# Designing a minibinder against a DUF4878 domain-containing protein

The target was a DUF4878 domain-containing protein from Puniceicoccales.

Target sequence: MLRIFVSCALLVLSACSTQKSAELEAFARAFTEANQATEVEPMLAIYALEGTTENTKNLLKNALLYELGLPIQSIEFEALTGSHEESIEYRHQGVDYIATLEPSLRMRVRYETEDRFESLFSIGKNSAGQWRIISSRPM

Starting minibinder: MSKHIEKIFKTIELLTEQIRELKAKGQAKGVSAAFIVETFLSKPEKSPKFASPEEAEKYEELVKKLQEAAQ

Predicted starting complex, target first:
């Protein structure tokens, strides 16, 4: 009885961990493919942008020019540390800004450049269960 | 100066001008400029390794102007 329950629990935990790992691997591939596009729109499409203003999206498009097409060395997923930066919350000129999704993980992208550039994103799942890079919107 | 460093400098200048234009037109309300600066430009892990002190000084100057524009 006890051995059977322990075996079932281990199988369930192993299956959940394997599914999450496969989802994150697929997301890393999607990021890599979007990075290789000739324009920023494929990369922008993997952001969570619901409620984000058009002018914020335009700034984001220009910021993405930094990294578009850079050769990728590695993509790693890291646990949240609880730092303020992970939540993407601030107040500015009477407007509260919040994250477009609840953060679940950090994604660290290291590039093969002489300057050893890397990026660190917050990622989360949307209501459809898809991983997305988190952005910012007014509340 | 490497191609990537040139791209970084051009991007910072572009973002700074874009934010200034939005403010001048009264269109900055609801724009998450601080998110852009914090996510892409202000973190140590986003700082490139520079080939010279002059490049590092220019980067710091450009980032400061962007941060001021975004406030």
């Amino acid at each position: 009885m006890l051995r059977i329950f322990v075996s079932c629990a281990l199988l369930v935990l192993s299956a959940c961990s394997t599914q999450k790992s496969a989802e994150l691997e697929a997301f890393a591939r999607a990021f890599t493919e979007a990075n290789q596009a000739t324009e920023v729109e494929p990369m922008l499409a993997i952001y969570a942008l619901e409620g984000t203003t058009e002018n914020t999206k335009n700034l984001l498009k220009n910021a993405l020019l930094y990294e578009l097409g850079l050769p990728i060395q590695s993509i790693e997923f890291e646990a949240l540390t609880g730092s303020h930066e992970e939540s993407i919350e601030y107040r500015h000129q009477g407007v509260d800004y919040i994250a477009t999704l609840e953060p679940s993980l950090r994604m660290r992208v290291r590039y093969e450049t002489e300057d050893r550039f890397e990026s660190l994103f917050s990622i989360g799942k949307n209501s459809a269960g898809q991983w997305r890079i988190i952005s910012s919107r007014p509340m | 100066m490497s191609k990537h460093i040139e791209k970084i400098f051009k991007t910072i200048e572009l973002l700074t001008e874009q934010i200034r234009e939005l403010k001048a037109k009264g269109q900055a309300k609801g724009v998450s400029a601080a998110f852009i600066v914090e996510t892409f430009l202000s973190k140590p892990e986003k700082s490139p390794k520079f080939a010279s002190p002059e490049e590092a000084e220019k980067y710091e100057e450009l980032v400061k102007k962007l941060q001021e524009a975004a406030q």

All structures and binding changes described here were predicted by computation, and none was observed in an experiment.

## The binder's loops and second helix

The first step paired I12V with G30H. Binder I12 had no lasting target contact, while G30, in a loop, formed backbone hydrogen bonds with target T53 and Y97. The predicted call was reduced binding. H30 kept only the bond to T53, and binder S32 stopped packing on target S136, so the bulky ring may have disturbed the loop. The starting design remained the parent sequence, the best so far.

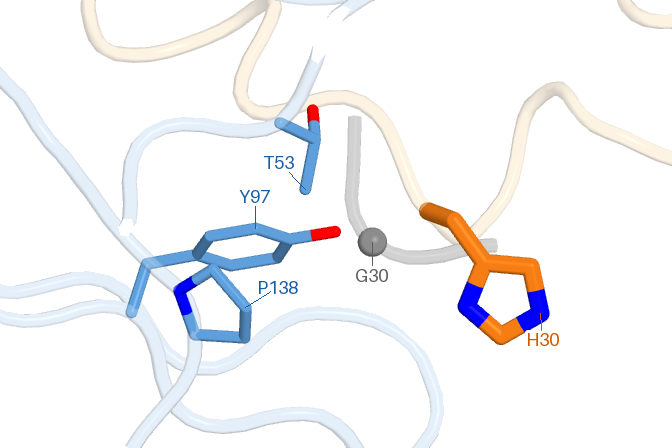
G30H near target T53, Y97 and P138, with the old side chain gray, the new one orange and target residues blue. The close-ups each come from a single predicted structure, whose polar contacts are dashed; the discussion ignores those that don't recur across predictions.

Next came F35Y and S47T. Binder F35, in the second helix, lay against target I88, Y90, S135 and S136, while S47 made no steady contact. In this variant the predicted hold on the target was stronger. Y35 kept most of that packing and hydrogen-bonded to the backbone of target I134, and T47 stayed unengaged. A ring with a polar tip plausibly suited this partly polar patch, though neither replacement was tested alone. Both entered the parent sequence.

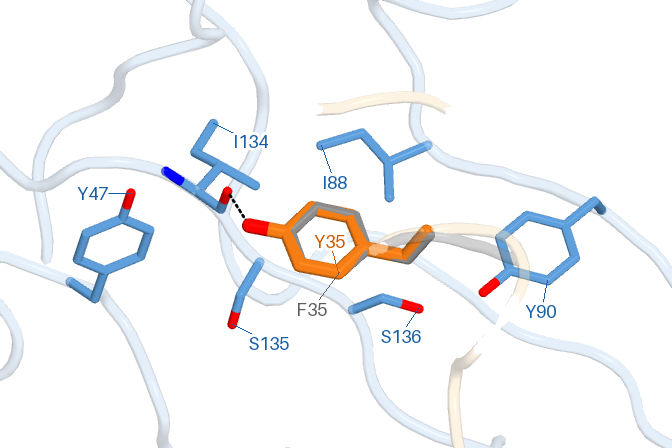
F35Y among target I88, Y90, I134, S135 and S136.

K23T and P48Y followed. Binder K23 had no regular partner, and the loop residue P48 rested on target D115. With both put in, predicted affinity fell. Y48 still touched D115 and T23 gained nothing, while binder H4 lost its packing on D115 and F40 its packing on target E67. Removing proline may have loosened the loop. The pair was dropped.

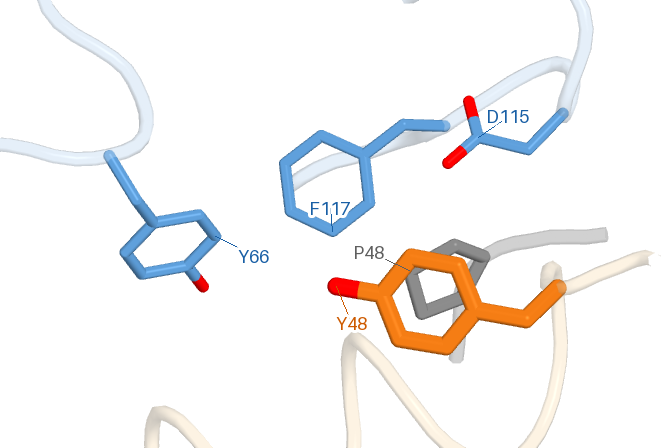
P48Y beside target Y66, D115 and F117.

## Facing the target's helical surface

The next step combined S2V, at a position without steady contacts, with Q18R. Binder Q18, in the first helix, packed on target L59 and hydrogen-bonded to N62. Judged against the parent sequence, the predicted effect was a large reduction in binding. V2 found no partner, and R18 only grazed L59 and N62. Long, charged arginine probably could not reproduce the fit of a neutral amide. Neither replacement was kept.

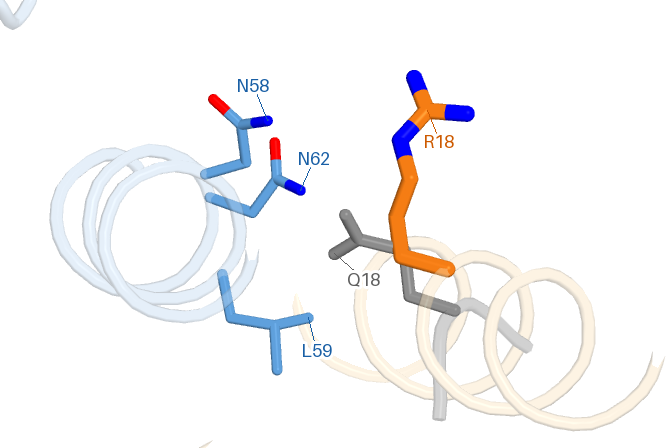
Q18R near target N58, L59 and N62.

I19L was then tried with F40Y. Binder I19 touched target L59, while F40 sat among target L60, A63, L64, Y66, E67 and F121. The modelled binder appeared to bind much less tightly. L19 still met L59. Y40 hydrogen-bonded to target Y47 and, through its backbone, to Y66, but lost packing on L64 and E67. The added hydroxyl may have shifted the ring in a largely nonpolar site. The parent sequence stood.

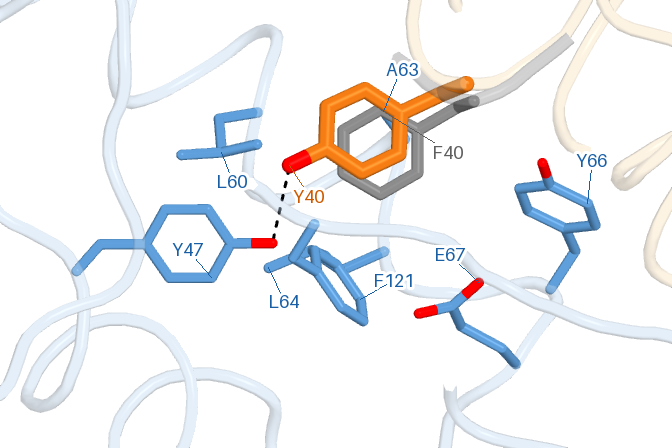
F40Y among target Y47, L60, A63, L64, Y66, E67 and F121.

Another step joined Q18M to S32I. Besides the contacts of Q18 with target L59 and N62, this involved binder S32, which hydrogen-bonded to target T56 and S136 and packed on Y97 and S136. The pair was predicted to leave a far poorer binder. No reliable bound arrangement emerged, so new contacts could not be read. Both replacements removed hydrogen-bonding side chains, a possible cause, and both were discarded.

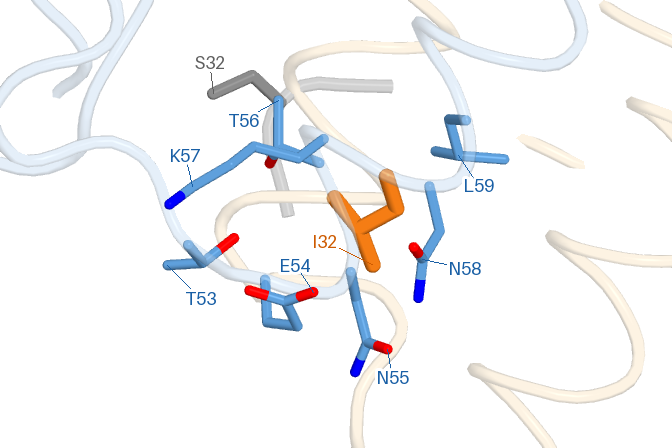
S32I laid onto the earlier design's pose, beside target residues T53 through L59.

E38Q and F40W came next. Binder E38 only brushed target H84 and E85, whereas F40 filled the site around target L60 and F121. The predicted call was sharply reduced binding. Q38 made no steady contact, and W40 kept A63, L64, Y66 and E67 but lost L60 and F121. Together with F40Y, this suggested that rings larger than phenylalanine fitted poorly. The parent sequence was retained.

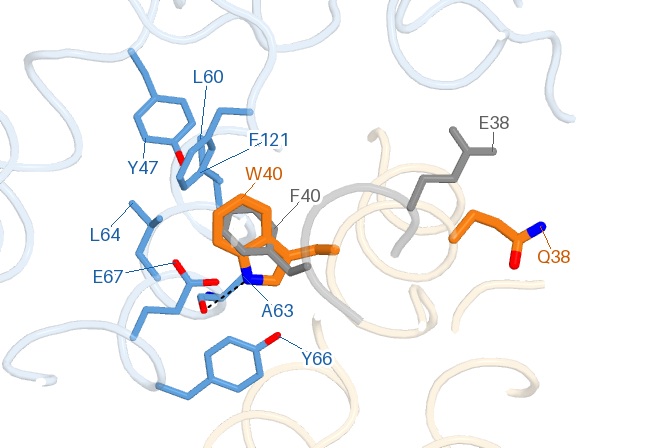
F40W and E38Q, with target Y47, L60, A63, L64, Y66, E67 and F121.

## The loop at positions 29 to 32 and the surrounding interface

K23R, at a binder position with no steady partner, was paired with S32Y, which replaced the serine bonded to target T56 and S136. The variant's predicted hold was much weaker. R23 barely reached target Q93, and Y32 merely packed on T56. Binder K29, G30 and V31 each lost a contact too, as though the large ring had displaced the loop. Neither replacement was carried forward.

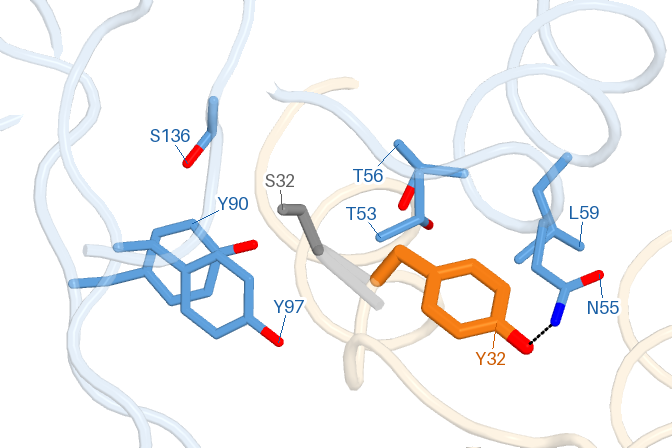
S32Y near target T53, T56, Y90, Y97 and S136.

The following step made G30D and L41F. Binder G30 had backbone bonds to target T53 and Y97, and L41 leaned on target Y66. With these put in, predicted affinity held about level. D30 kept the T53 bond and added one to target N55, binder K29 took over the bond to Y97, and F41 still touched Y66. These gains may have offset contacts lost between binder S32 and target S136. Glycine was therefore not indispensable here, but the parent sequence stayed.

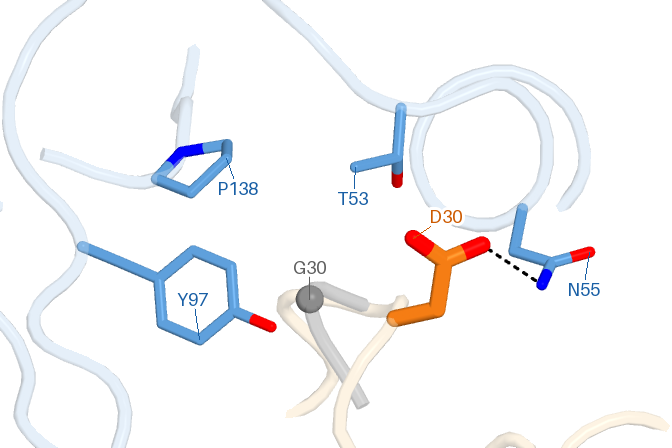
G30D near target T53, N55, Y97 and P138.

L22E was then combined with Y59R. Binder L22 packed on target N55, and binder Y59, in the third helix, just grazed target Y66. The predicted effect on binding was a large reduction. R59 gained a hydrogen bond to Y66, but E22 hardly touched target N55 and N58, and the nearby binder loop lost contacts with target T53, T56 and V95. Leucine's nonpolar packing may have supported that loop. The pair was set aside.

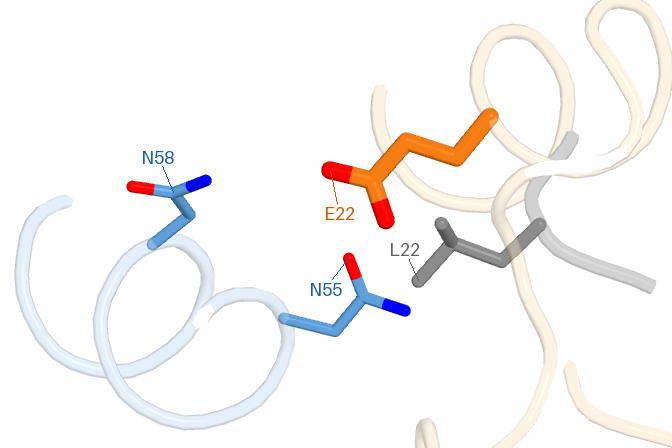
L22E beside target N55 and N58.

Q18M returned, now with A70P. Binder Q18 hydrogen-bonded to target N62, and A70, near the chain's end, lightly touched target H92. The modelled binder appeared to bind far less tightly. M18 packed on target L59 and N62 without the hydrogen bond, while P70 made a backbone bond to target Q93. Both arginine and methionine thus lacked the N62 bond, suggesting that it mattered, although neither was tested alone. The parent sequence was unchanged.

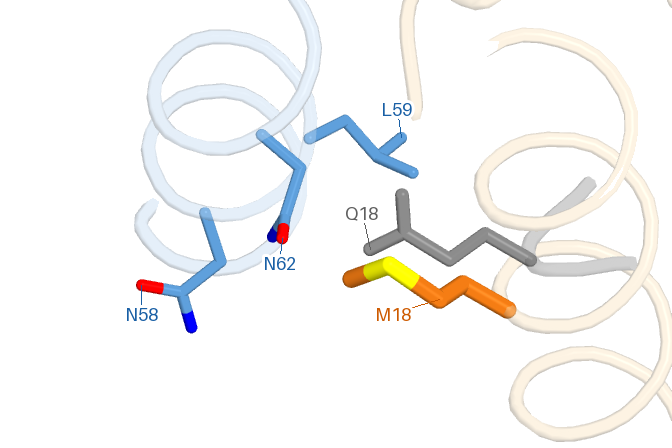
Q18M near target N58, L59 and N62.

The next step paired I36V with K46E. Binder I36 packed on target L59 and L60, while K46 lay along target S119 and L120 and hydrogen-bonded to the L120 backbone. A much poorer binder was predicted, with no dependable pose. Valine might have underfilled the nonpolar contact, and glutamate could not donate a side-chain hydrogen bond as lysine could. Neither was adopted.

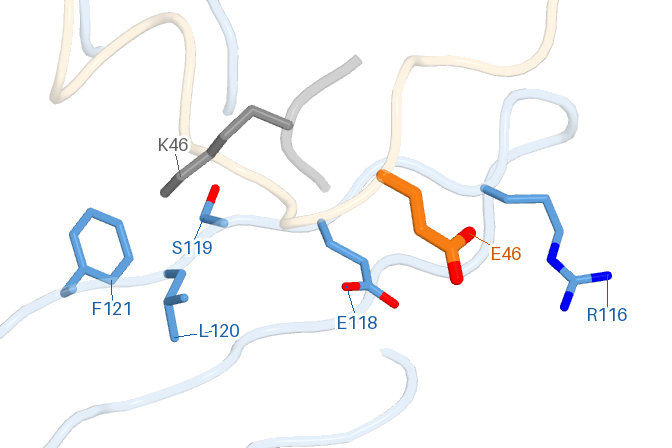
K46E laid onto the earlier design's pose, near target R116, E118, S119, L120 and F121.

K46E was also tried with V31I. Binder V31 touched target N55 and made a backbone bond to Y97, and K46 again started beside target S119 and L120. The predicted call was greatly reduced binding, once more without a trustworthy pose. Suspicion fell on the shared charge reversal, which might have been repelled by target E67 and E118, though the partner replacements could have contributed. This pair was also dropped.

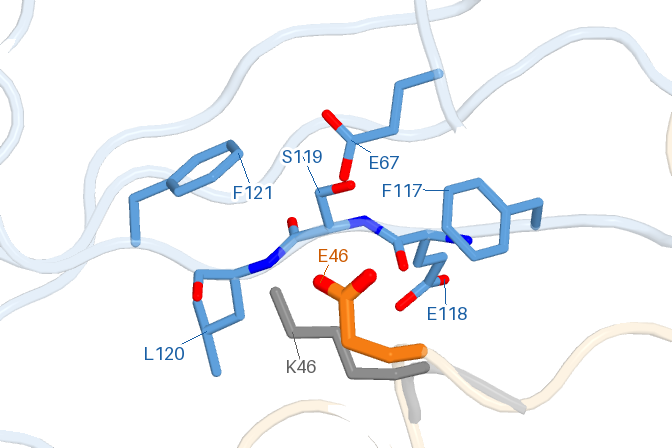
K46E laid onto the earlier design's pose, near target E67 and F117 through F121.

I5M and S32K followed. Binder I5 packed on target D115, and S32 was held by target T56, Y97 and S136. The variant's predicted hold was far weaker. M5 lost D115. K32 hydrogen-bonded to target S135 and S136 but lost the backbone bond to T56, and contacts shifted along the loop and first helix. Isoleucine, tyrosine and lysine all exceeded serine in size, so limited room was a plausible common explanation. The parent sequence stood.

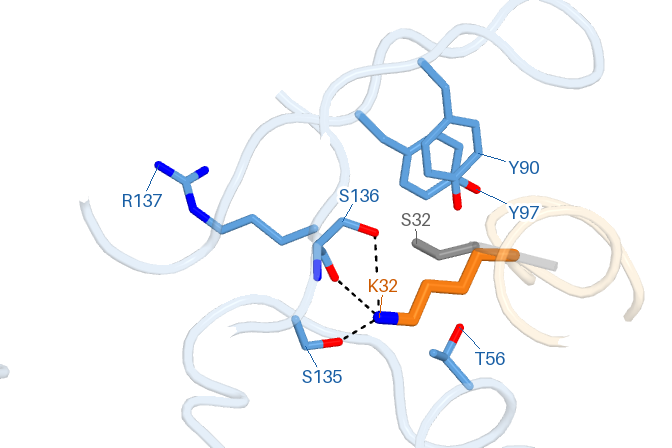
S32K among target T56, Y90, Y97, S135, S136 and R137.

## Nonpolar side chains on the binder's helices

A33V and P44V both lay in the second helix. Binder A33 scarcely reached target L59, and P44 had no steady contact. When both were put in, predicted affinity rose. V33 packed on L59 and V44 on target Y66, while binder A34 gained target H92, although several hydrogen bonds to the target's backbone disappeared. Modest added nonpolar bulk probably filled gaps, and removing proline may have favored the helix. The credit could not be divided, and both joined the parent sequence.

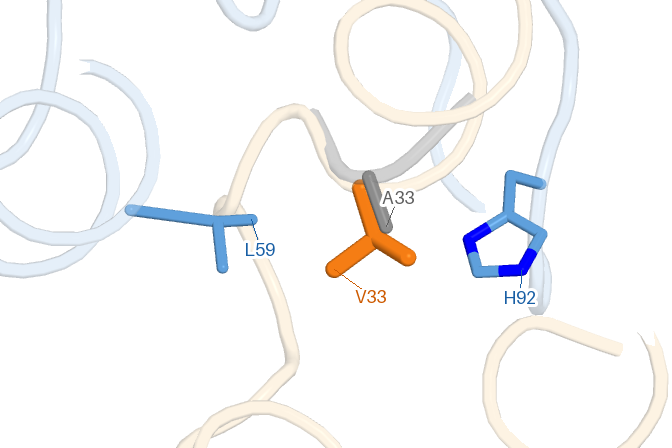
A33V near target L59 and H92.

Then came L14F with A34V. Binder L14 lightly touched target N62 and L65, and A34 packed on target Y90 and H92. Against the updated parent sequence, the predicted effect was roughly neutral. F14 packed on L65, and V34 kept the same partners as alanine. The extra bulk seemed tolerated without clear benefit, and neither replacement was kept.

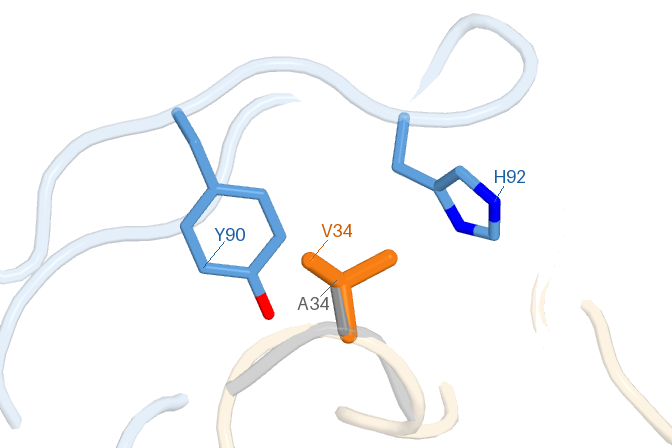
A34V beside target Y90 and H92.

L15V was paired with V44F. Binder L15 packed on target L59, N62 and A63, and V44 on target Y66. The modelled binder appeared to bind less tightly. F44 added target F117, but the shorter V15 no longer reached L59, and binder V33 lost L59 as well. Poorer coverage of that leucine may have outweighed the new aromatic contact. The pair was not retained.

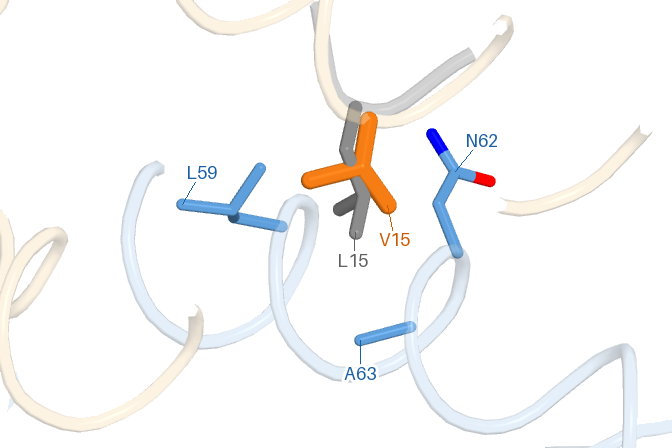
L15V near target L59, N62 and A63.

## What the target wants from a binder

The best design carried A33V, F35Y, P44V and S47T. It was predicted to bind far better than the starting design, with a confidently modelled interface.

Final sequence: MSKHIEKIFKTIELLTEQIRELKAKGQAKGVSVAYIVETFLSKVEKTPKFASPEEAEKYEELVKKLQEAAQ

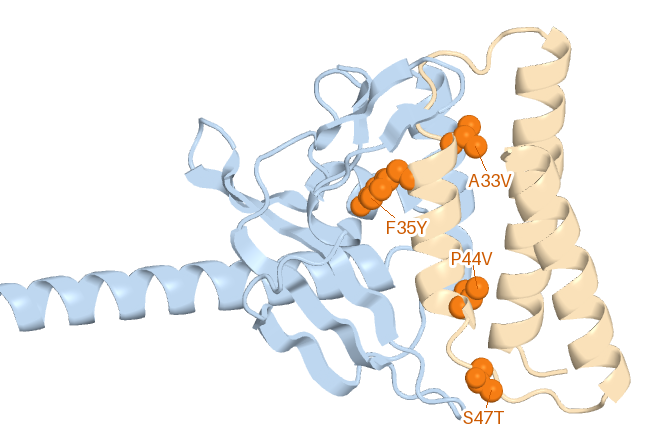
The final complex, with the target pale blue, the binder pale orange and side chains differing from the start as orange spheres.

The predictions favored nonpolar coverage of the target's helical surface. Binder L15, I19, V33 and I36 surrounded target L59, while I8, F40 and V44 met target Y66. Phenylalanine was preferred to larger rings at binder position 40, although only its Y66 contact persisted in the final model. Tyrosine suited position 35, against target I88, Y90, S135 and S136, even though its I134 hydrogen bond did not persist.

The favored polar contacts came from binder Q18, bonded to target N62, and from the backbone of the loop at positions 30 to 32, bonded to target T56 and Y97, with a small serine at 32. In the final model, binder H4 also hydrogen-bonded to target D115, and K43 formed a salt bridge with target E67.

Since replacements came in pairs, each warning remained an inference. The predictions argued against bulk at binder position 32, loss of the amide at 18, shorter side chains at 15 and 36, and glutamate at 22 or 46. They favored modest additions of nonpolar packing that left the loop seated against the target.